Mutating a nanobody against a BON domain-containing protein

The target is a BON domain-containing protein: MVFKPQRFHDEKPVVELEHDNQESLETAVARQLAISQGIDASRISVTASGTTIFLSGSLLDEGEIDRAIEIVLAVPGVEKITHDLQVG

The starting nanobody, numbered sequentially along its chain, is: EVQLVESGGGVVQPGGSLRLSCAASGFSSGKTLTYWYRQAAGIERELIASIIMRGTIRYVDSVKGRFTISRDNSENTMYLQMNSLRAEDTGLYYCAAVDMFGTNEYENYWGQGTLVTVSS

Predicted complex (target, then binder):
Amino acid sequence: MVFKPQRFHDEKPVVELEHDNQESLETAVARQLAISQGIDASRISVTASGTTIFLSGSLLDEGEIDRAIEIVLAVPGVEKITHDLQVG
Amino acid sequence: EVQLVESGGGVVQPGGSLRLSCAASGFSSGKTLTYWYRQAAGIERELIASIIMRGTIRYVDSVKGRFTISRDNSENTMYLQMNSLRAEDTGLYYCAAVDMFGTNEYENYWGQGTLVTVSS
């Protein structure tokens, strides 16, 4: 309980899932958007190219766009975001 | 060359305080968003505080009321004041800064991190 993880035998290879480039990063970003409060991510599409994330779709207002950008920036490995998000 | 250098980490007892600083240089635009993240061992890096473009400040629930994010634009320095520290706040704290281009392009830069250890 003091430790969340038994991540110490973690030489374990979360690596093969989390370190992979586009697909792993794309999935991680999509997951974080889906589980985060403050936005409705059901109308957002996520595409990754290397460490660059492209977001498209629509959100309720400009605050949700800012929130989505903030969420994506938090994902390890994201270096650049471009988007075509609309308010609607 | 964009550089972010965090400082201010250290060892502190539960209930104590630390103030983290993040000095930024080399940014090409005047629009910079400011984020603080932390990473505990075996856990993904988490966003804990942010100042976004409209000046909105956000905190994750676990730090609300205890941490304060701020920035001094005249010195290109961002701060995280951490009060009432708990053992679960132990981790590597990163600042991140985002340079904006146009209306829809963001480039994210990370510092190297500063270690905060809260132990009795």
């Amino acid at each position: 309980m003091v430790f969340k993880p038994q991540r110490f035998h973690d030489e374990k290879p979360v690596v093969e899932l989390e370190h992979d480039n586009q697909e792993s990063l794309e999935t991680a970003v999509a997951r974080q958007l889906a589980i985060s409060q403050g936005i409705d991510a059901s109308r957002i599409s996520v595409t990754a190219s290397g460490t660059t994330i492209f977001l498209s779709g629509s959100l309720l207002d400009e605050g949700e766009i800012d929130r989505a950008i903030e969420i994506v920036l938090a994902v390890p490995g994201v270096e650049k975001i471009t988007h075509d998000l609309q308010v609607g | 060359e964009v550089q972010l250098v965090e400082s201010g980490g250290g060892v502190v007892q539960p209930g104590g305080s630390l103030r983290l600083s993040c000095a930024a240089s080399g940014f090409s635009s005047g629009k910079t968003l400011t984020y603080w993240y932390r990473q505990a061992a075996g856990i993904e890096r988490e966003l804990i505080a942010s100042i976004i473009m409209r000046g909105t400040i956000r905190y994750v629930d676990s730090v609300k009321g205890r941490f304060t994010i701020s920035r001094d634009n005249s010195e290109n320095t961002m701060y995280l004041q951490m009060n009432s520290l708990r053992a679960e706040d132990t981790g590597l704290y990163y600042c991140a800064a985002v340079d904006m281009f146009g209306t829809n392009e963001y480039e994210n830069y990370w510092g190297q991190g500063t270690l905060v250890t809260v132990s009795s």

All structures and outcomes here come from computation, not from experiment.

The first design carries S50P+R54G+Y106L, and predicted binding is much weaker. In the starting nanobody, S50 and R54 of CDR2 meet the target's E70 and E62, while Y106 of CDR3 rests against its I69, I81 and H83. The mutant cannot be placed reliably, so its contacts are unknown.

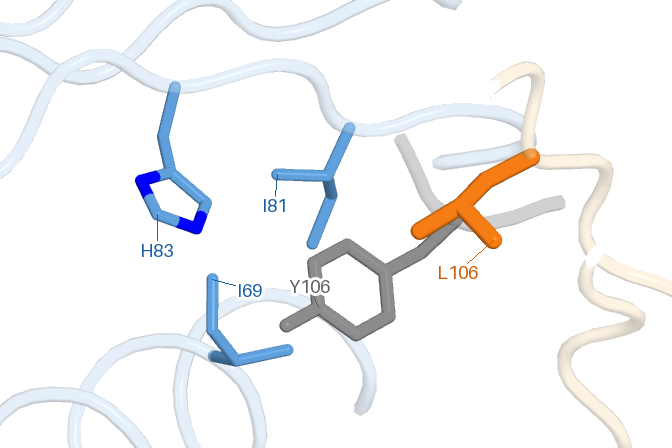
Y106L is shown with the old side chain gray, the new one orange, and target I69, I81 and H83 blue. The close-ups each come from a single predicted structure, whose polar contacts are dashed; some don't hold up in repeat predictions, and the text doesn't count them.

With Y106P+E107D, computed binding goes down sharply, leaving no dependable pose. The backbone of Y106 normally hydrogen-bonds to that of I81 in a target strand. Proline lacks an amide hydrogen and probably disrupts this pairing, though shortening E107 beside target K80 may also matter.

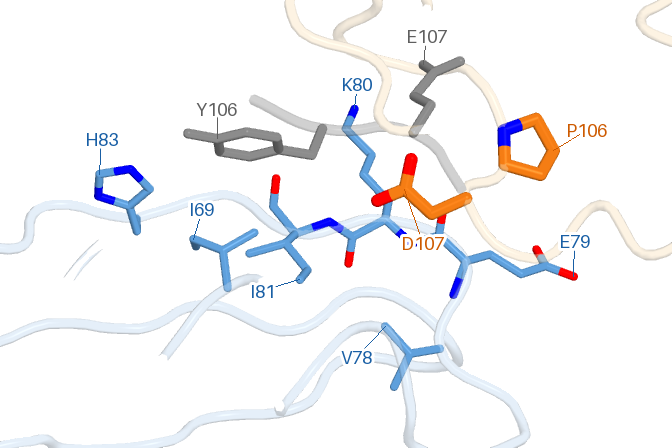
Y106P+E107D is shown near target I69, K80 and I81.

R58G+Y106W+E107W makes the modelled interaction much weaker. Glycine gives up the salt bridge from R58 in CDR2 to target E70, and two tryptophans may crowd the target strand, but the structure is too uncertain to tell.

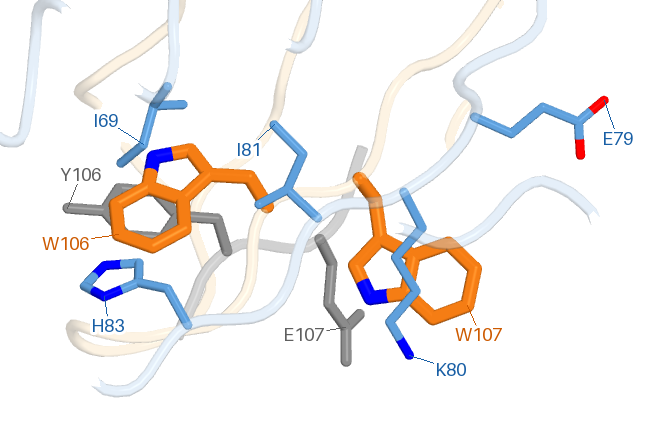
Y106W+E107W appears beside target I69, K80 and I81.

N104T+E105T leaves predicted binding about the same. Threonine suits strands, and here it preserves the backbone bond from 104 to target H83 and the packing of 105 against target T82. Asparagine's other contacts with H83 disappear, while the binder's E107 gains a salt bridge to target K80. Neither mutation is kept.

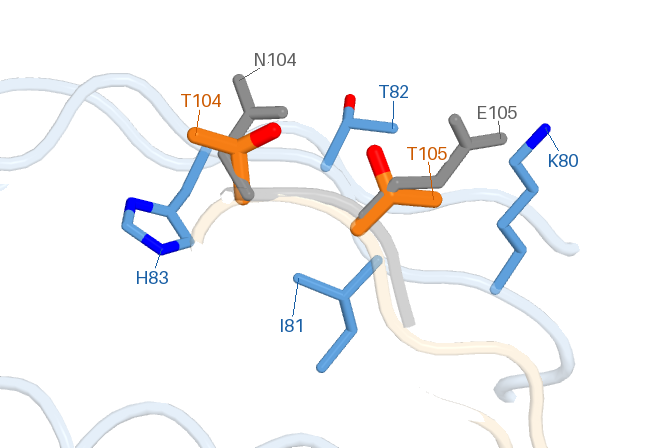
N104T+E105T lies alongside target K80 through H83.

Next comes Y35F in CDR1, and computed binding goes up. Without its hydroxyl, the ring trades target E70 for A74 while staying on L73, a nonpolar patch of helix that plausibly suits phenylalanine. The binder's M53 also reaches target I69, and Y106 reaches L73, although S50 loses its hydrogen bond to E70. This becomes the working design.

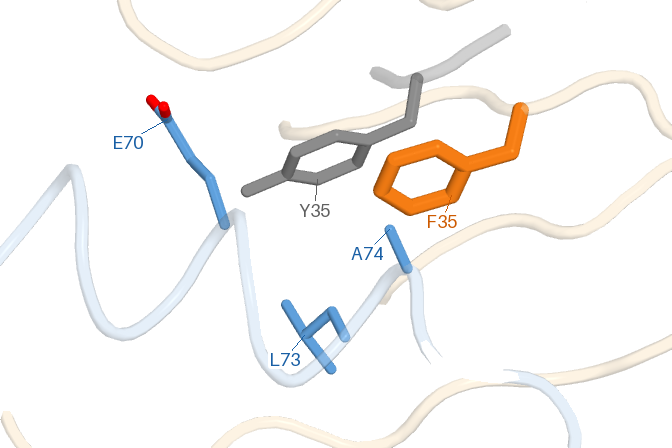
Y35F faces target E70, L73 and A74.

Adding I52E+Y106R+N108D makes predicted binding far weaker, with no reliable placement. All three introduce charge: acids where the binder met target E70 and E79, and arginine where it met the hydrophobic I69, L73 and I81. Repulsion and lost packing are both plausible.

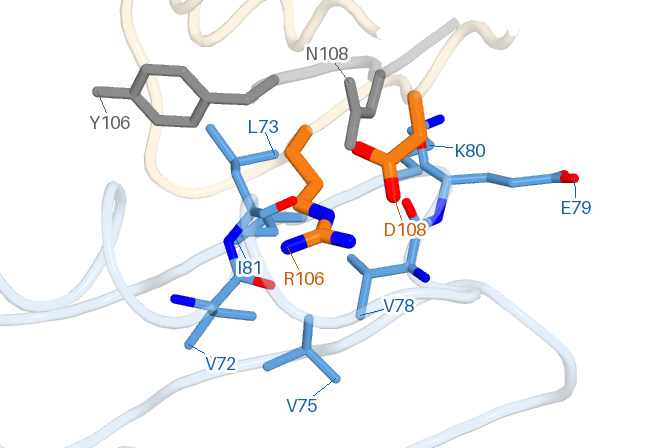
Y106R+N108D is drawn with target L73, E79 and I81.

The modelled interaction gets much weaker with F35D+R58K+E107M. No trustworthy pose emerges to separate the three, but aspartate seems a poor replacement for a ring lying against the target's nonpolar L73 and A74.

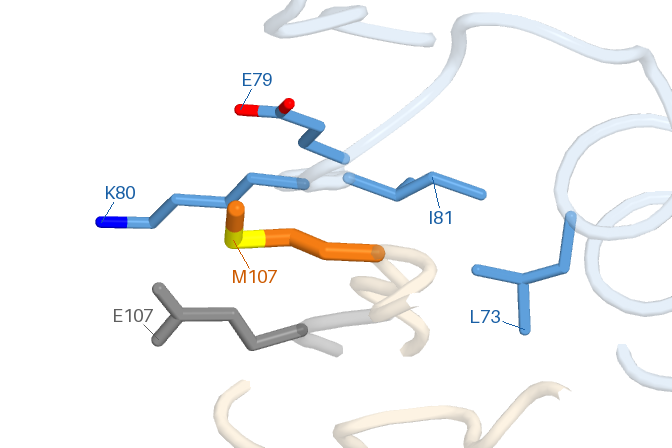
E107M appears near target E79 and K80.

R58W+N104P+E105A sends computed binding far down, and the new contacts cannot be assigned. Proline may disturb the backbone pairing of 104 with target H83, and alanine cannot keep the salt bridge that E105 makes with target K80 in the working design.

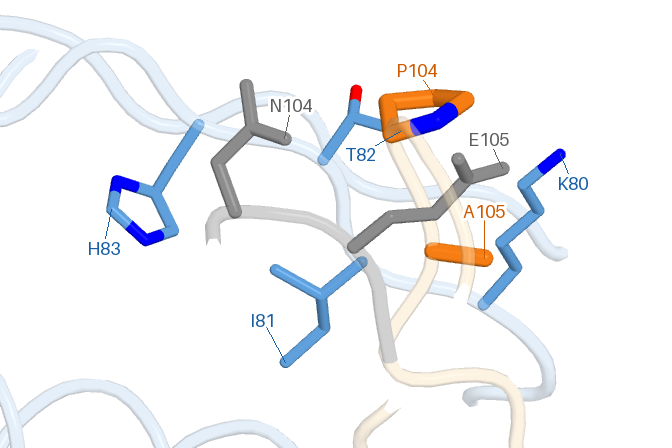
N104P+E105A is shown along target K80 through H83.

With M53R alone, predicted binding is much weaker. This CDR2 methionine lies across D66, I69 and E70 of the target helix, with a backbone hydrogen bond to E70. Arginine exchanges all that for a salt bridge to D66, which suggests that packing is worth more here than a matching charge.

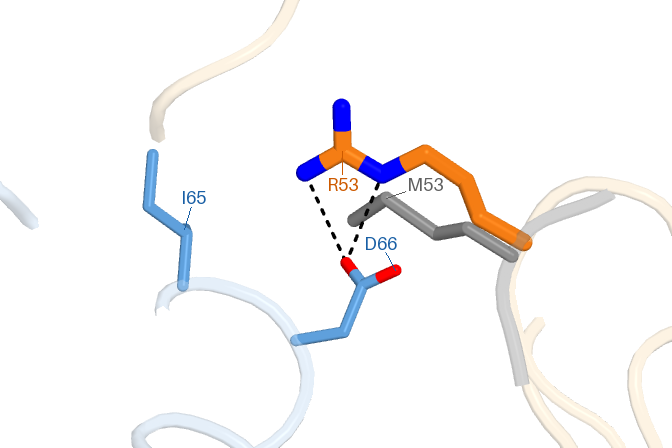
M53R sits beside target I65 and D66.

For T103D+N104E+E107K, computed binding goes down steeply and the pose is unresolved. The first two mutations put acids by target H83, which N104 held through hydrogen bonds and packing. The third places a lysine near target K80, where the two may repel.

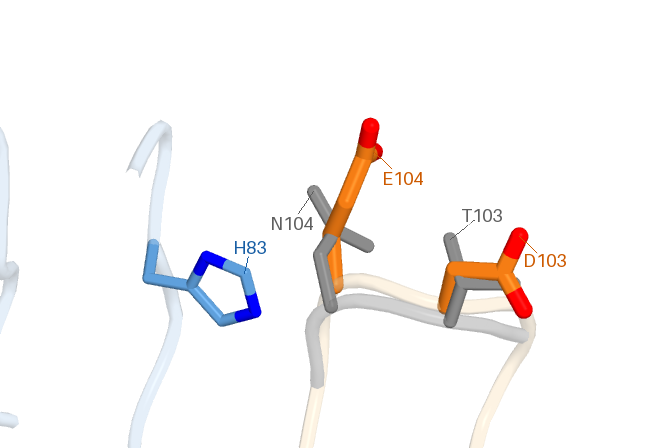
T103D+N104E is drawn with target H83.

N104T+Y106W makes the modelled interaction far weaker, without a credible pose. Tryptophan may be too bulky for tyrosine's place among target I69, L73 and I81, although the threonine could share responsibility.

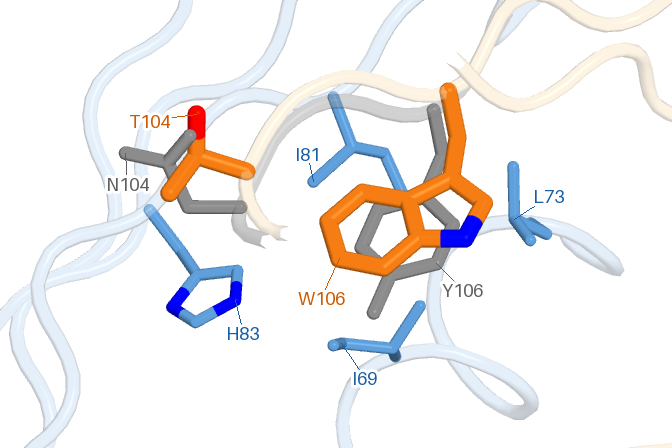
N104T+Y106W appears with target I69, L73, I81 and H83.

Predicted binding is much weaker with R58Y+E105K+N108L. Reversing the charge at 105 turns a salt bridge with target K80 into a close pair of positive charges. L108 still touches target L73 but lacks asparagine's hydrogen bonds, Y58 only grazes target E70, and the nanobody shifts position.

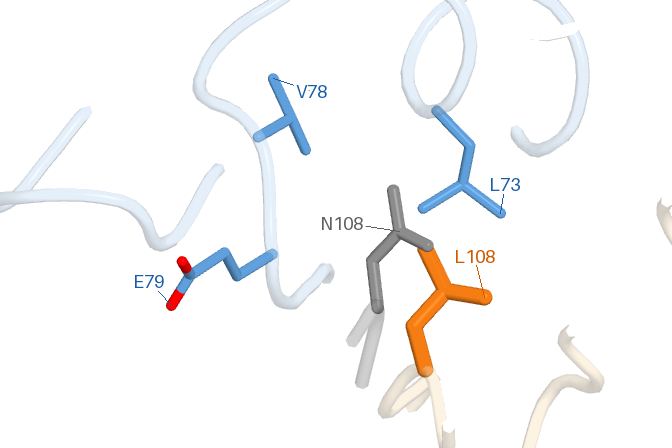
N108L is shown by target L73, V78 and E79.

F35L+Y106G+N108S brings computed binding down a long way. All three original side chains lean on target L73, and all three shrink. Lost packing is a likely cause, though there is no firm structure to confirm it.

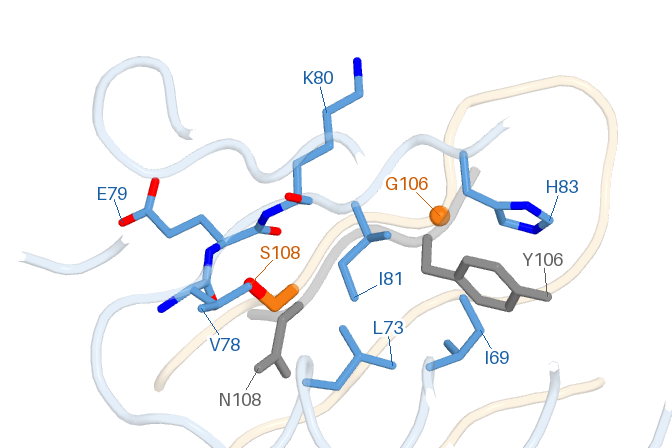
Y106G+N108S is drawn near target I69, L73, E79 and I81.

With M53F+E105T, the modelled interaction gets stronger. F53 retains methionine's contacts with target D66, I69 and E70, including the backbone hydrogen bond, while T105 gives up the salt bridge to target K80. The contacts don't explain the gain, though a rigid ring may fit the helix more snugly. Both mutations join Y35F in the working design.

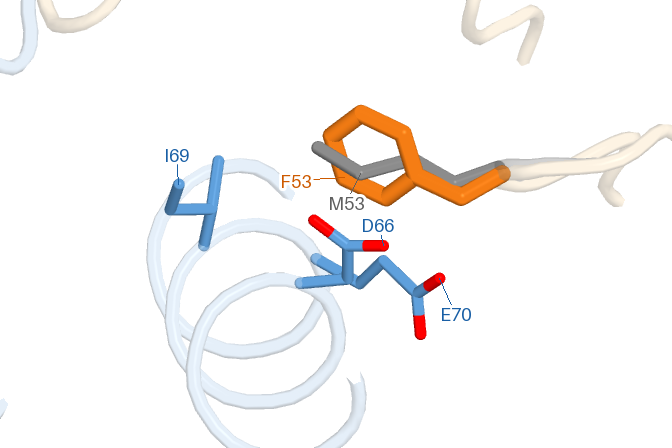
M53F faces target D66, I69 and E70.

F35Y+I52L+N104T makes predicted binding far weaker. The restored tyrosine leaves target L73 and A74 for E70, the pose moves, and the binder's framework Y37 loses its hydrogen bond to the A74 backbone. L52 and T104 keep their main contacts. This fits the earlier preference for phenylalanine at 35, without isolating it.

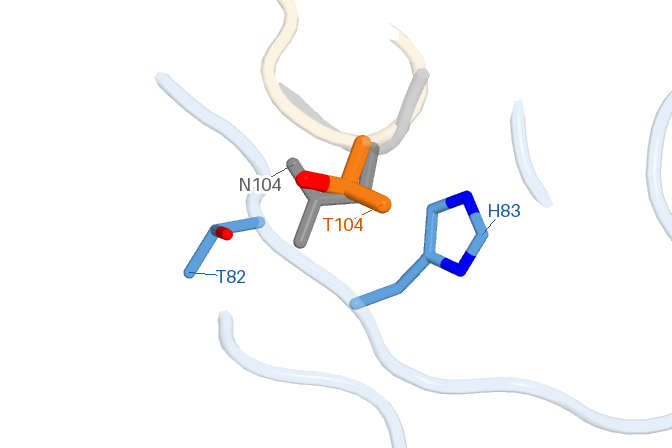
N104T appears beside target T82 and H83.

When N104T is made on its own, computed binding goes down. Backbone pairing with target H83 survives, but asparagine's additional hydrogen bond and packing do not. The binder's T103 picks up a bond to H83, apparently too little to offset these losses and others at target L73 and A74.

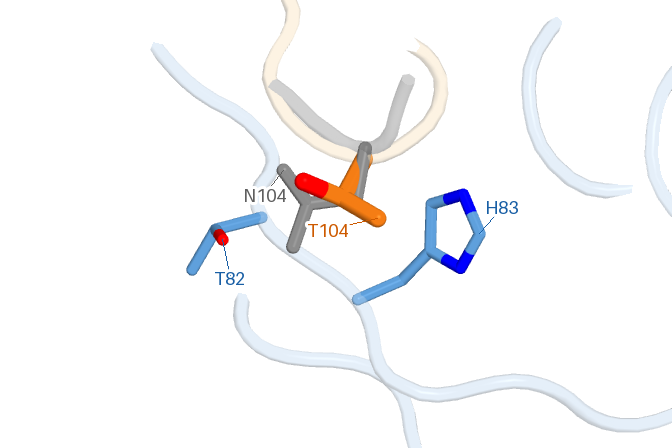
N104T is drawn with target T82 and H83.

The modelled interaction gets much weaker with F53Y+N108M. Y53 only brushes target D66, perhaps because its hydroxyl does not fit where phenylalanine lay. M108 keeps the backbone pairing with target E79 but loses the hydrogen bonds to L73 and V78, and the nanobody settles differently.

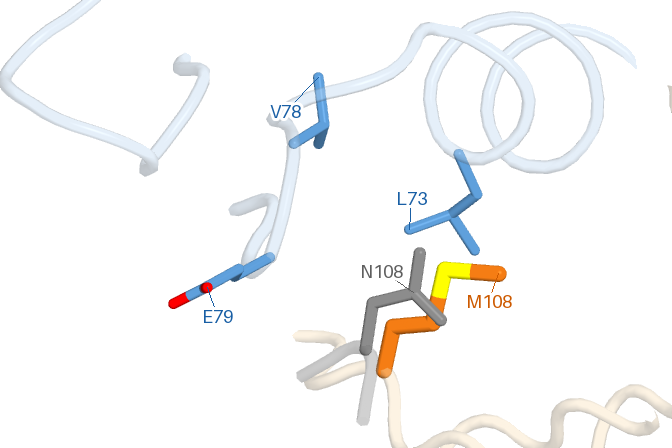
N108M sits near target L73, V78 and E79.

With L33N+F53R+R58Y, predicted binding is far weaker and no clear pose forms. L33 of CDR1 and F53 both rested against target E70, and both become polar. Arginine at 53 has already fared poorly alone, making it a likely contributor.

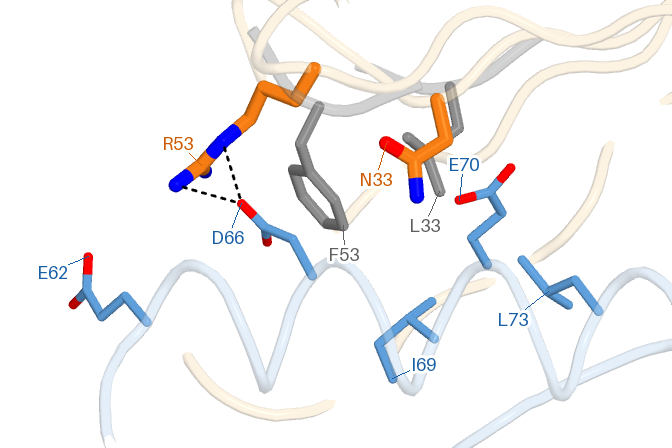
L33N+F53R is shown with target D66, I69 and E70.

T56R+N104T+N108L makes computed binding go up, and all three are kept. T104 and L108 hold their backbone bonds and packing with target H83 and E79, and the binder's T103 adds a bond to H83. Yet R56 in CDR2 makes no lasting contact, and F35 leaves target L73 and A74, so the contacts offer no clear explanation. Arginine might supply long-range attraction to the acidic target. Since N104T alone weakens predicted binding, its partners seem to offset or change its effect.

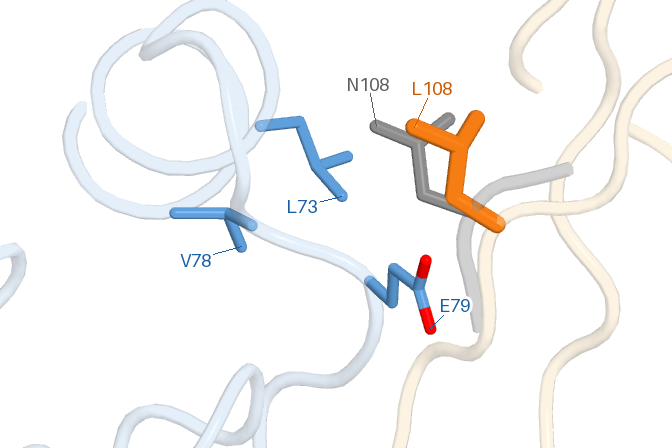
N108L appears beside target L73, V78 and E79.

The best design overall is Y35F+M53F+T56R+N104T+E105T+N108L, with much stronger predicted binding than the start: EVQLVESGGGVVQPGGSLRLSCAASGFSSGKTLTFWYRQAAGIERELIASIIFRGRIRYVDSVKGRFTISRDNSENTMYLQMNSLRAEDTGLYYCAAVDMFGTTTYELYWGQGTLVTVSS

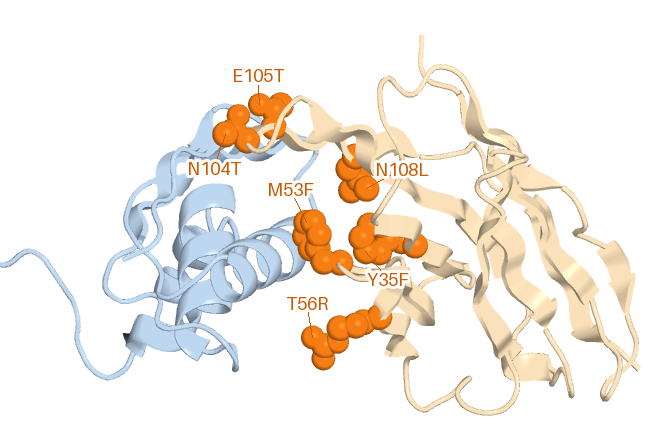
The whole complex shows the target in pale blue, the binder in pale orange, and side chains that differ from the start as orange spheres.

The predictions favor a binder whose CDR3 runs along the target's strand and adjoining loop, with positions 104, 106 and 108 bonding backbone to backbone with target H83, I81 and E79. Tyrosine looks safest at 106, against target I69 and I81, since every design replacing it fares much worse, though none changes it alone. Threonines at 104 and 105 and leucine at 108 work in some combinations, while glutamate at 107 can pair with target K80.

Against the target helix, the predictions favor nonpolar packing, with phenylalanine at binder positions 35 and 53, supported by I52 and V98. They argue against arginine at 53 and, less directly, against prolines in the paired CDR3 stretch, lysines facing target K80, and charged or much smaller side chains in place of the rings at 35 and 106.